# Editing a minibinder against an antibiotic biosynthesis monooxygenase

The target is an antibiotic biosynthesis monooxygenase from an Anaerolineae bacterium.

Target sequence: MAYLFIRHTVKDYPAWKAAFDSFIEMRRASGEKWYQIFHPTDDPNSLFLLFRWDTLTNVRTFMSNPELKKVMGTAEFTEAPEVPFFLKKYAQGKLS

Starting binder: EDVEYVVWVFSPNNWIFVFDDSQVESPEQLKEIVKEFLEMAAKHTGGFSEEFQAEILEGFDKRLDEE

Structure prediction before any mutation:
Amino acid sequence: MAYLFIRHTVKDYPAWKAAFDSFIEMRRASGEKWYQIFHPTDDPNSLFLLFRWDTLTNVRTFMSNPELKKVMGTAEFTEAPEVPFFLKKYAQGKLS
Amino acid sequence: EDVEYVVWVFSPNNWIFVFDDSQVESPEQLKEIVKEFLEMAAKHTGGFSEEFQAEILEGFDKRLDEE
């Protein structure tokens, strides 16, 4: 299973949400299991999205869809960041 | 092969963070990863309220239990 966290600022949430909903069958067929959309109280167009998907491969395939890029206003996400950051954890700890 | 997370950063307010269950040893570790990520994201976006962060974590945790 894969988890997908997206920070995305949209121009008009209602219009964006209509487009997002219009792809629900495509997203389900591509491997999306569930989603949650959050926004700060003071900015309804500032989105924080959580997704669970079946595989990371299917996420990559879906995110490369040209129709999704144009409709969702995510062209910037899919016009390559020239290098993705691959991260390893050095350490973790809890302080109570 | 030792990669735990993949992050694409386009701007402070437009990024994608992705990881896979194979990189996580327990549900508790998974929740900690999400919590640390939300805290980092809150700092970069001018701060989510602690109540908003708690709502996100609760929603995520509830979805994990439904699987």

None of these binders has been made or tested; all structures and binding effects are predictions.

## The binder's strands and first helix

Q: Step 1 gives the binder leucine in place of Phe10, glycine in place of Asn14, alanine in place of Leu30 and glutamine in place of Glu67. Is this likely to strengthen predicted binding?

A: No, it probably weakens it, and the starting binder remains the working design. The old residues touch the target's Phe77, His8, Tyr3 and Arg52, respectively. The variant has no reliable pose, so no single loss can be blamed.

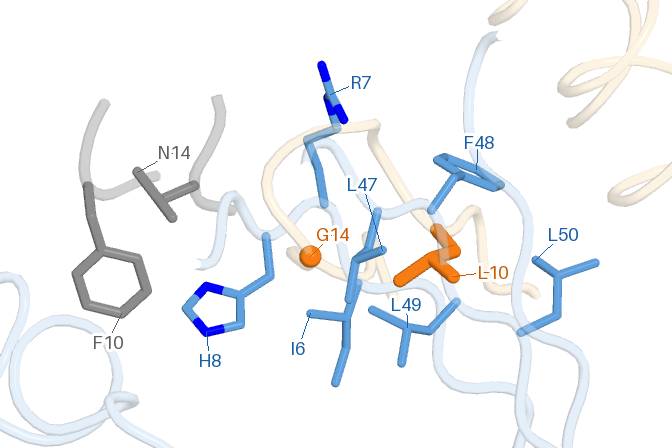
Leu10 and Gly14 on the earlier pose near target Arg7 and His8, with old side chains gray, new ones orange and target residues blue. Each close-up shows one of several predicted models, with close polar atoms joined by dashes; the text counts only contacts that most of the models share.

Q: Does step 2, with tyrosine in place of Trp8, valine in place of Ile16 and leucine in place of Val34, reduce predicted binding?

A: No, it increases it, and all three edits carry forward. Tyr8 adds the target's Met63, while Val16 keeps the target's Ile6 but loses Phe77. The longer Leu34 reaches the target's Leu50 as well as Phe5, perhaps filling that greasy surface better.

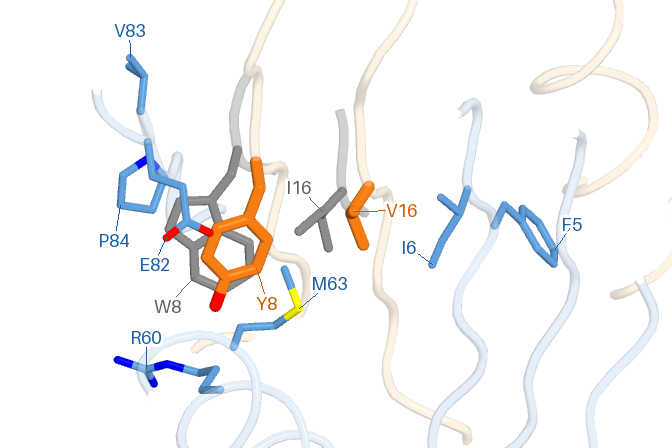
Val16 and Tyr8 with target Ile6, Met63 and Pro84.

Q: Step 3 puts glutamate in place of Leu34, isoleucine in place of Leu38, alanine in place of Thr45 and leucine in place of Phe52. Would one anticipate a drop in predicted binding?

A: Yes, a large one, so the edits are discarded. No credible pose emerges. Burying a charge where Leu34 meets the target's Phe5 and Leu50 is a plausible cost, as is removing the ring beside the target's Phe38.

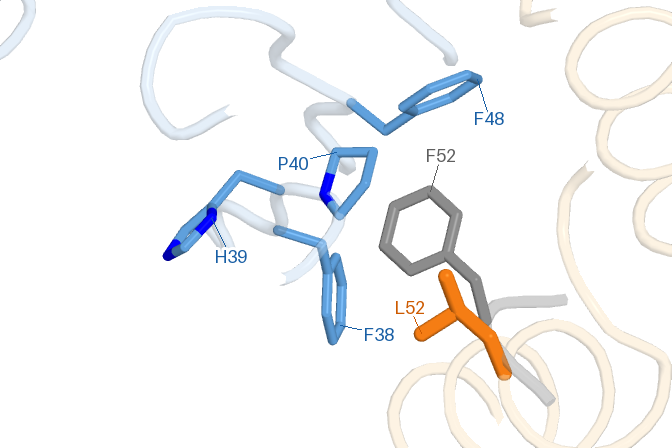
Leu52 on the earlier pose with target Phe38, His39, Pro40 and Phe48.

Q: Does step 4, with leucine in place of Val16, methionine in place of Asp20 and valine in place of Glu67, compromise predicted binding?

A: Yes, severely, and the working design stands. The old residues contact the target's Ile6, Leu56 and Arg52, respectively. Valine cannot form a salt bridge with Arg52, but without a trustworthy pose the cause stays open.

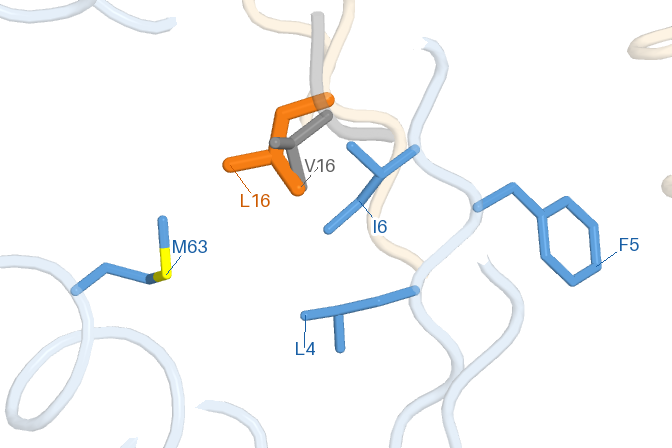
Leu16 with target Leu4, Phe5, Ile6 and Met63.

## Around the target's Arg60 and His8

Q: Is step 5, glutamate in place of Val6, likely to strengthen predicted binding?

A: Yes, likely, and it is kept. Valine merely rests against the target's Arg60 and Phe86, whereas glutamate forms a salt bridge with Arg60. Since this edit comes alone, charge pairing is a reasonable explanation.

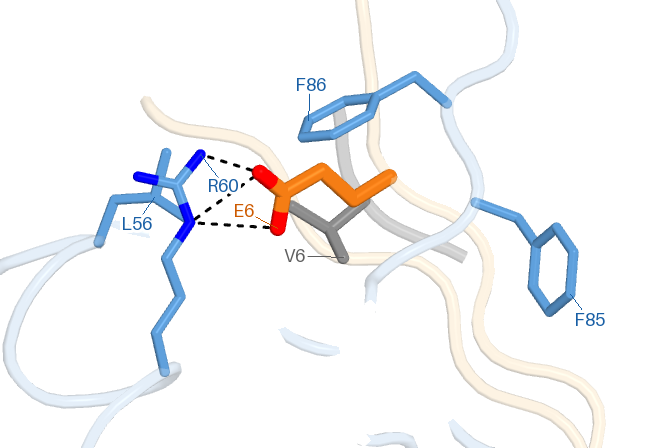
Glu6 with target Arg60 and Phe86.

Q: Does step 6, with threonine in place of Asn14, valine in place of Ala41 and glutamine in place of Glu67, reduce predicted binding?

A: No, it increases it, giving a new working design. Thr14 keeps the hydrogen bond to the target's His8, and position 41 moves from the target's Phe48 to its Arg7. Gln67 surrenders the salt bridge with the target's Arg52, so the contacts do not readily explain the gain.

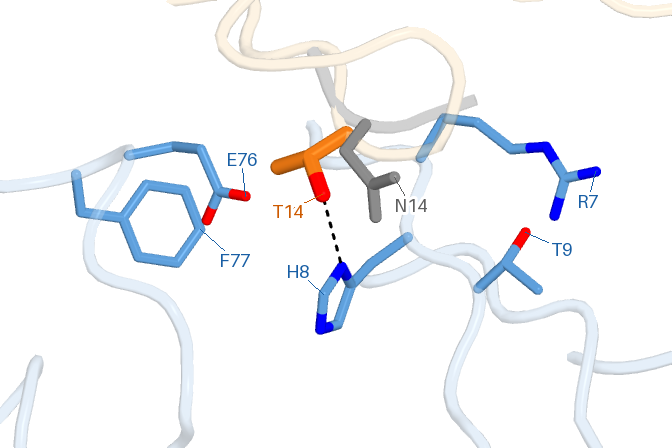
Thr14 with target His8, Thr9 and Phe77.

## The second helix and the strands

Q: Step 7 tries aspartate in place of Ser11, valine in place of Leu30 and tyrosine in place of Phe52. Would one anticipate a drop in predicted binding?

A: Yes, weaker binding is predicted, and none of the edits is kept. Val30 still touches the target's Tyr3, and Tyr52 adds hydrogen bonds to the target's backbone at Phe38 and His39. Asp11, however, lies near the target's Glu76, and repulsion may outweigh those bonds.

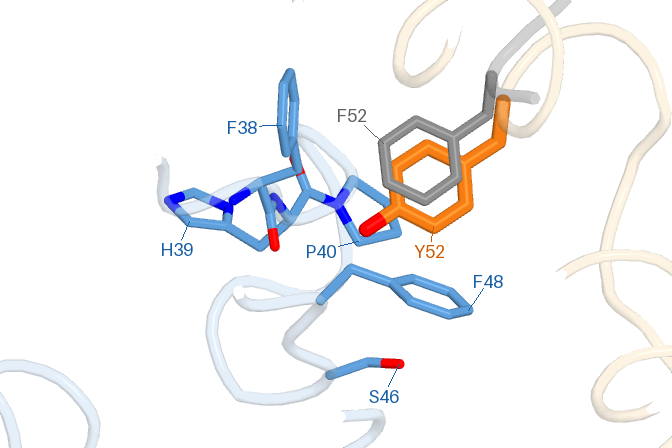
Tyr52 with target Phe38, His39 and Pro40.

Q: Does step 8, with proline in place of Glu1, histidine in place of Phe17 and glutamine in place of Glu36, compromise predicted binding?

A: No, it roughly matches the working design, which stays. Position 1 has no lasting contact either way, and Gln36 picks up the target's Tyr90. His17 preserves both packing and backbone pairing with the target's Phe5, suggesting that phenylalanine is dispensable here.

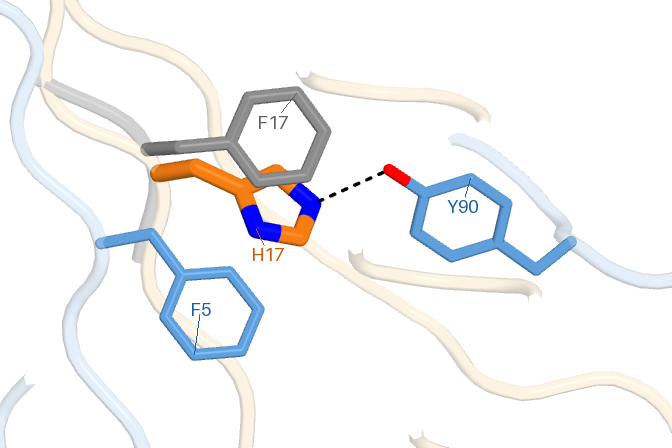
His17 with target Phe5 and Tyr90.

Q: Is step 9, glycine in place of Asn13, likely to strengthen predicted binding?

A: No, it is probably neutral, and Asn13 stays. Glycine loses side-chain contact with the target's Thr9 but keeps the backbone hydrogen bond, apparently the part that matters in this loop.

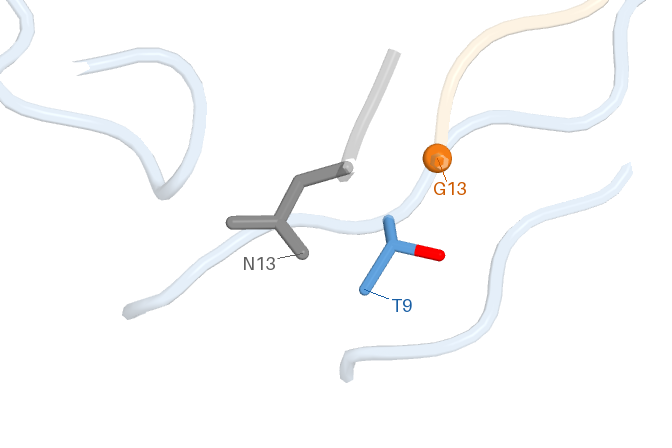
Gly13 with target Thr9.

Q: Does step 10, glutamate in place of Phe19, reduce predicted binding?

A: Yes, drastically, and it is discarded. Phe19 pairs its backbone with the target's Tyr3 and lays its ring against Tyr3 and Phe5. With glutamate, no dependable pose remains, presumably because a charge is costly to bury among those rings.

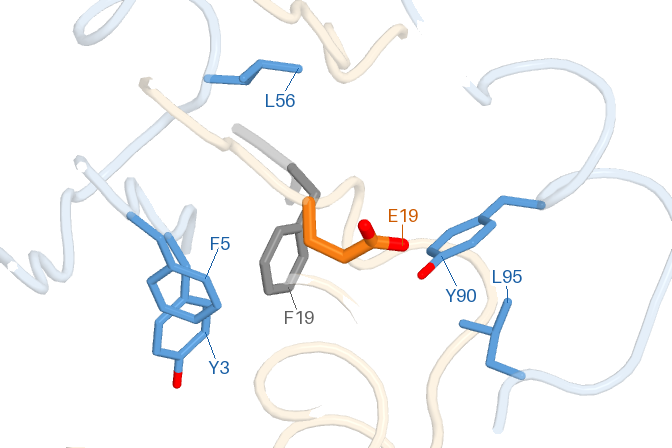
Glu19 on the earlier pose with target Tyr3 and Phe5.

Q: Step 11 brings threonine in place of Asp2, glutamine in place of Val9, leucine in place of Phe10 and leucine in place of Phe17. Would one anticipate a drop in predicted binding?

A: No, better binding is predicted, and all four are adopted. Thr2 settles against the target's Lys94. Leu10 leaves the target's Phe77 for its Phe85, which position 9 vacates, while Leu17 keeps the hold on the target's Phe5. The binder's Gln67 also gains a hydrogen bond to the target's Tyr3. The credit cannot be divided.

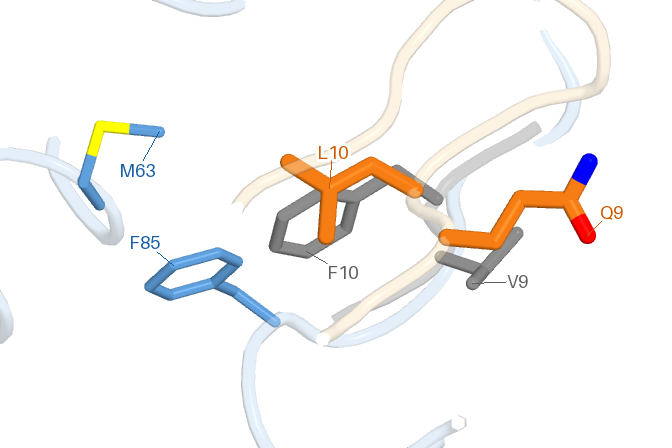
Leu10 and Gln9 with target Met63 and Phe85, the old binder overlaid on the new pose.

## The helices and the strand edges

Q: Does step 12, with arginine in place of Glu32, alanine in place of Phe52, alanine in place of Gly59 and tyrosine in place of Phe60, compromise predicted binding?

A: Yes, badly, so the working design is unchanged. Arg32 loses the target's Leu95, and Ala52 only grazes the patch around the target's Phe38, although Ala59 now touches that residue. Phe60 contacts the target's Tyr3, Phe5, Trp34 and Leu50; tyrosine keeps only Leu50. Lost hydrophobic packing is the likely cost.

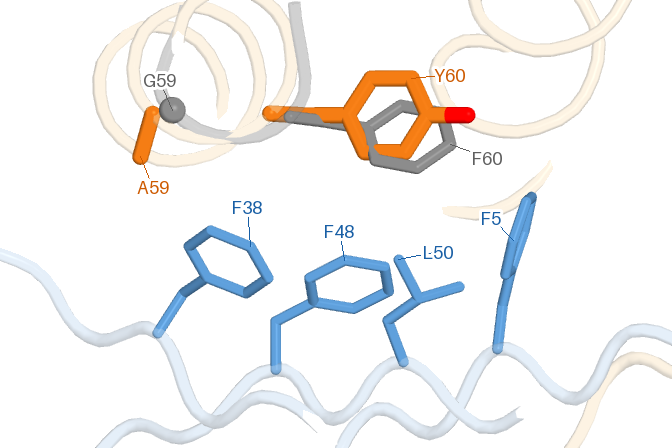
Tyr60 and Ala59 with target Phe5, Phe38 and Leu50, the old binder overlaid on the new pose.

Q: Is step 13, with proline in place of Asp21, phenylalanine in place of Leu30 and leucine in place of Phe60, likely to strengthen predicted binding?

A: No, it probably weakens it greatly, and is set aside. Proline, lacking an amide hydrogen, loses the hydrogen bonds to the target's Met1. Phe30 still meets the target's Tyr3, but Leu60 reaches neither that ring nor Phe5. The binder shifts, breaking Glu6's salt bridge.

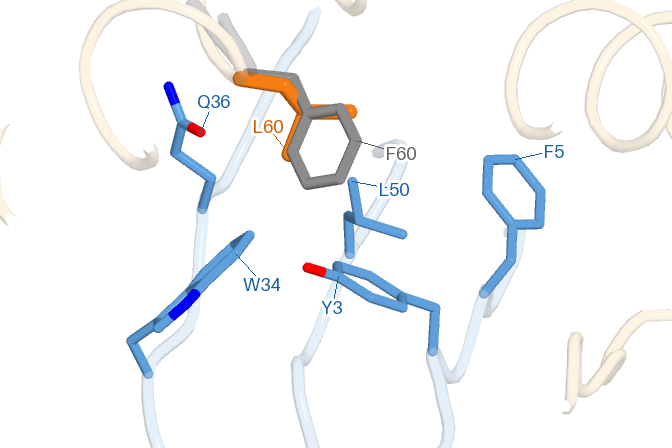
Leu60 with target Tyr3, Phe5, Trp34 and Leu50.

Q: Step 14 puts tyrosine in place of Glu1, aspartate in place of Phe19, methionine in place of Glu36 and tyrosine in place of Phe37. Does it reduce predicted binding?

A: Yes, sharply, and nothing carries forward. Tyr1 remains peripheral and Met36 gains the target's Leu95, but Tyr37 loses the target's Ile6 and Phe48. Asp19 abandons the target's Tyr3 and Phe5 as the pose moves, echoing step 10.

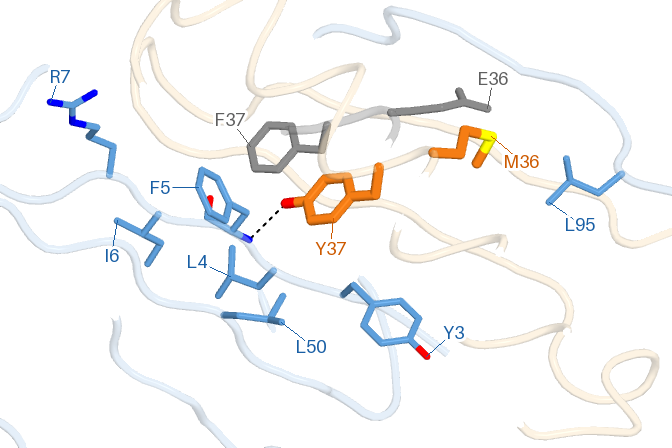
Tyr37 and Met36 with target Phe5, Ile6 and Leu95.

Q: Step 15 tries tryptophan in place of Val7, asparagine in place of Thr14, isoleucine in place of His44 and valine in place of Phe60. Would one anticipate a drop in predicted binding?

A: Yes, a steep one, and the working design remains. Trp7 keeps the backbone pairing with the target's Tyr90 and Ala91. Asn14 and Ile44 lose hydrogen bonds to the target's His8 and Tyr90, respectively, and Val60 only brushes the target's Leu50, probably leaving a hollow.

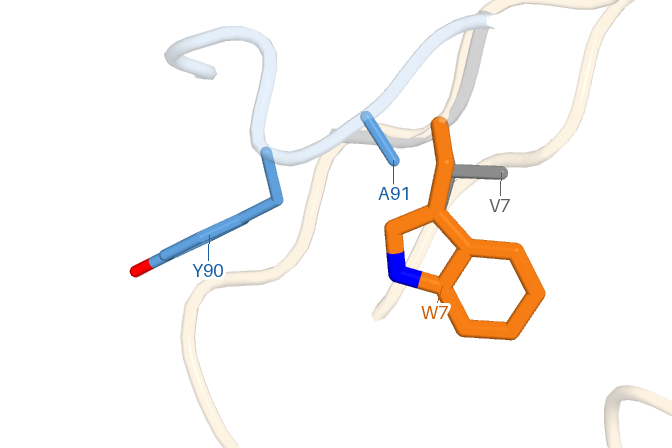
Trp7 with target Tyr90 and Ala91.

Q: Does step 16, with arginine in place of Glu4, serine in place of Thr14 and tyrosine in place of Glu55, compromise predicted binding?

A: No, it comes out about level, and is not adopted. On the target, Arg4 loses Lys94, Tyr55 gains Phe38, and serine's hydroxyl preserves the bond to His8. These changes may be minor or may cancel.

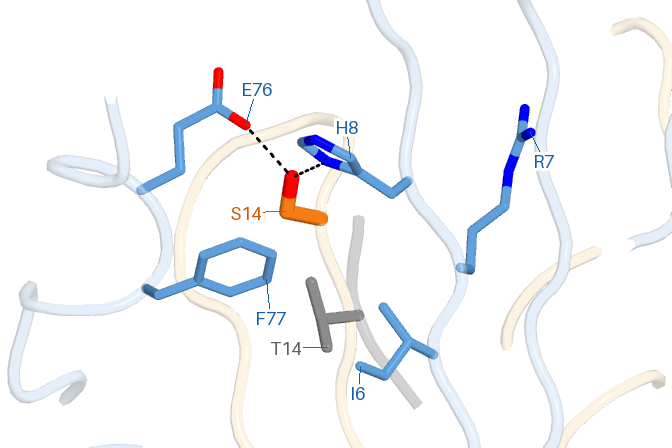
Ser14 with target Arg7, His8 and Thr9.

## The whole interface

The best design comes from step 11, combines the edits of steps 2, 5, 6 and 11, and is predicted to bind far better than the starting binder.

Final binder: ETVEYEVYQLSPNTWVLVFDDSQVESPEQLKEILKEFLEMVAKHTGGFSEEFQAEILEGFDKRLDEQ

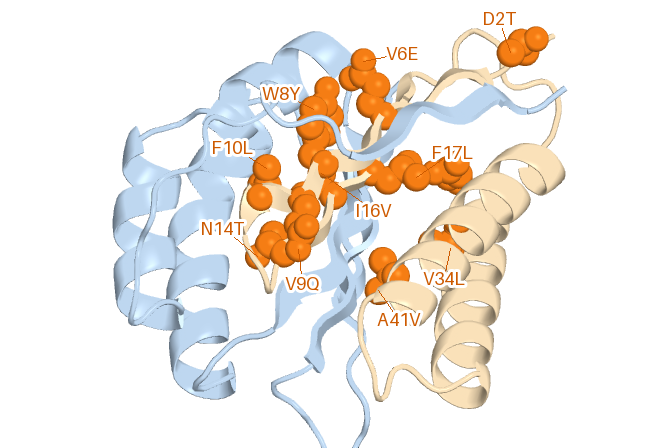
The final complex, with the target pale blue, the binder pale orange and the changed side chains as orange spheres.

The predictions favor a binder that pairs its backbone with two stretches of the target: positions 13 to 21 along the target's Met1 to Thr9, and positions 3 to 7 along its Tyr90 to Leu95. The choice of side chain seems open at binder positions 13 and 17.

They also favor hydrophobic cover for the target's Tyr3, Phe5, Phe38, Phe48 and Leu50, supplied by the binder's Phe19, Leu34, Phe37, Phe52 and Phe60. Among polar positions, they support glutamate at 6, facing the target's Arg60, and accept a small hydroxyl side chain at 14, facing its His8.

The clearest thing to avoid is an acidic residue at position 19. Replacing Phe52 or Phe60, charging position 34, putting proline at 21 and placing an acid near the target's Glu76 also look unfavorable, though each is seen only alongside other edits.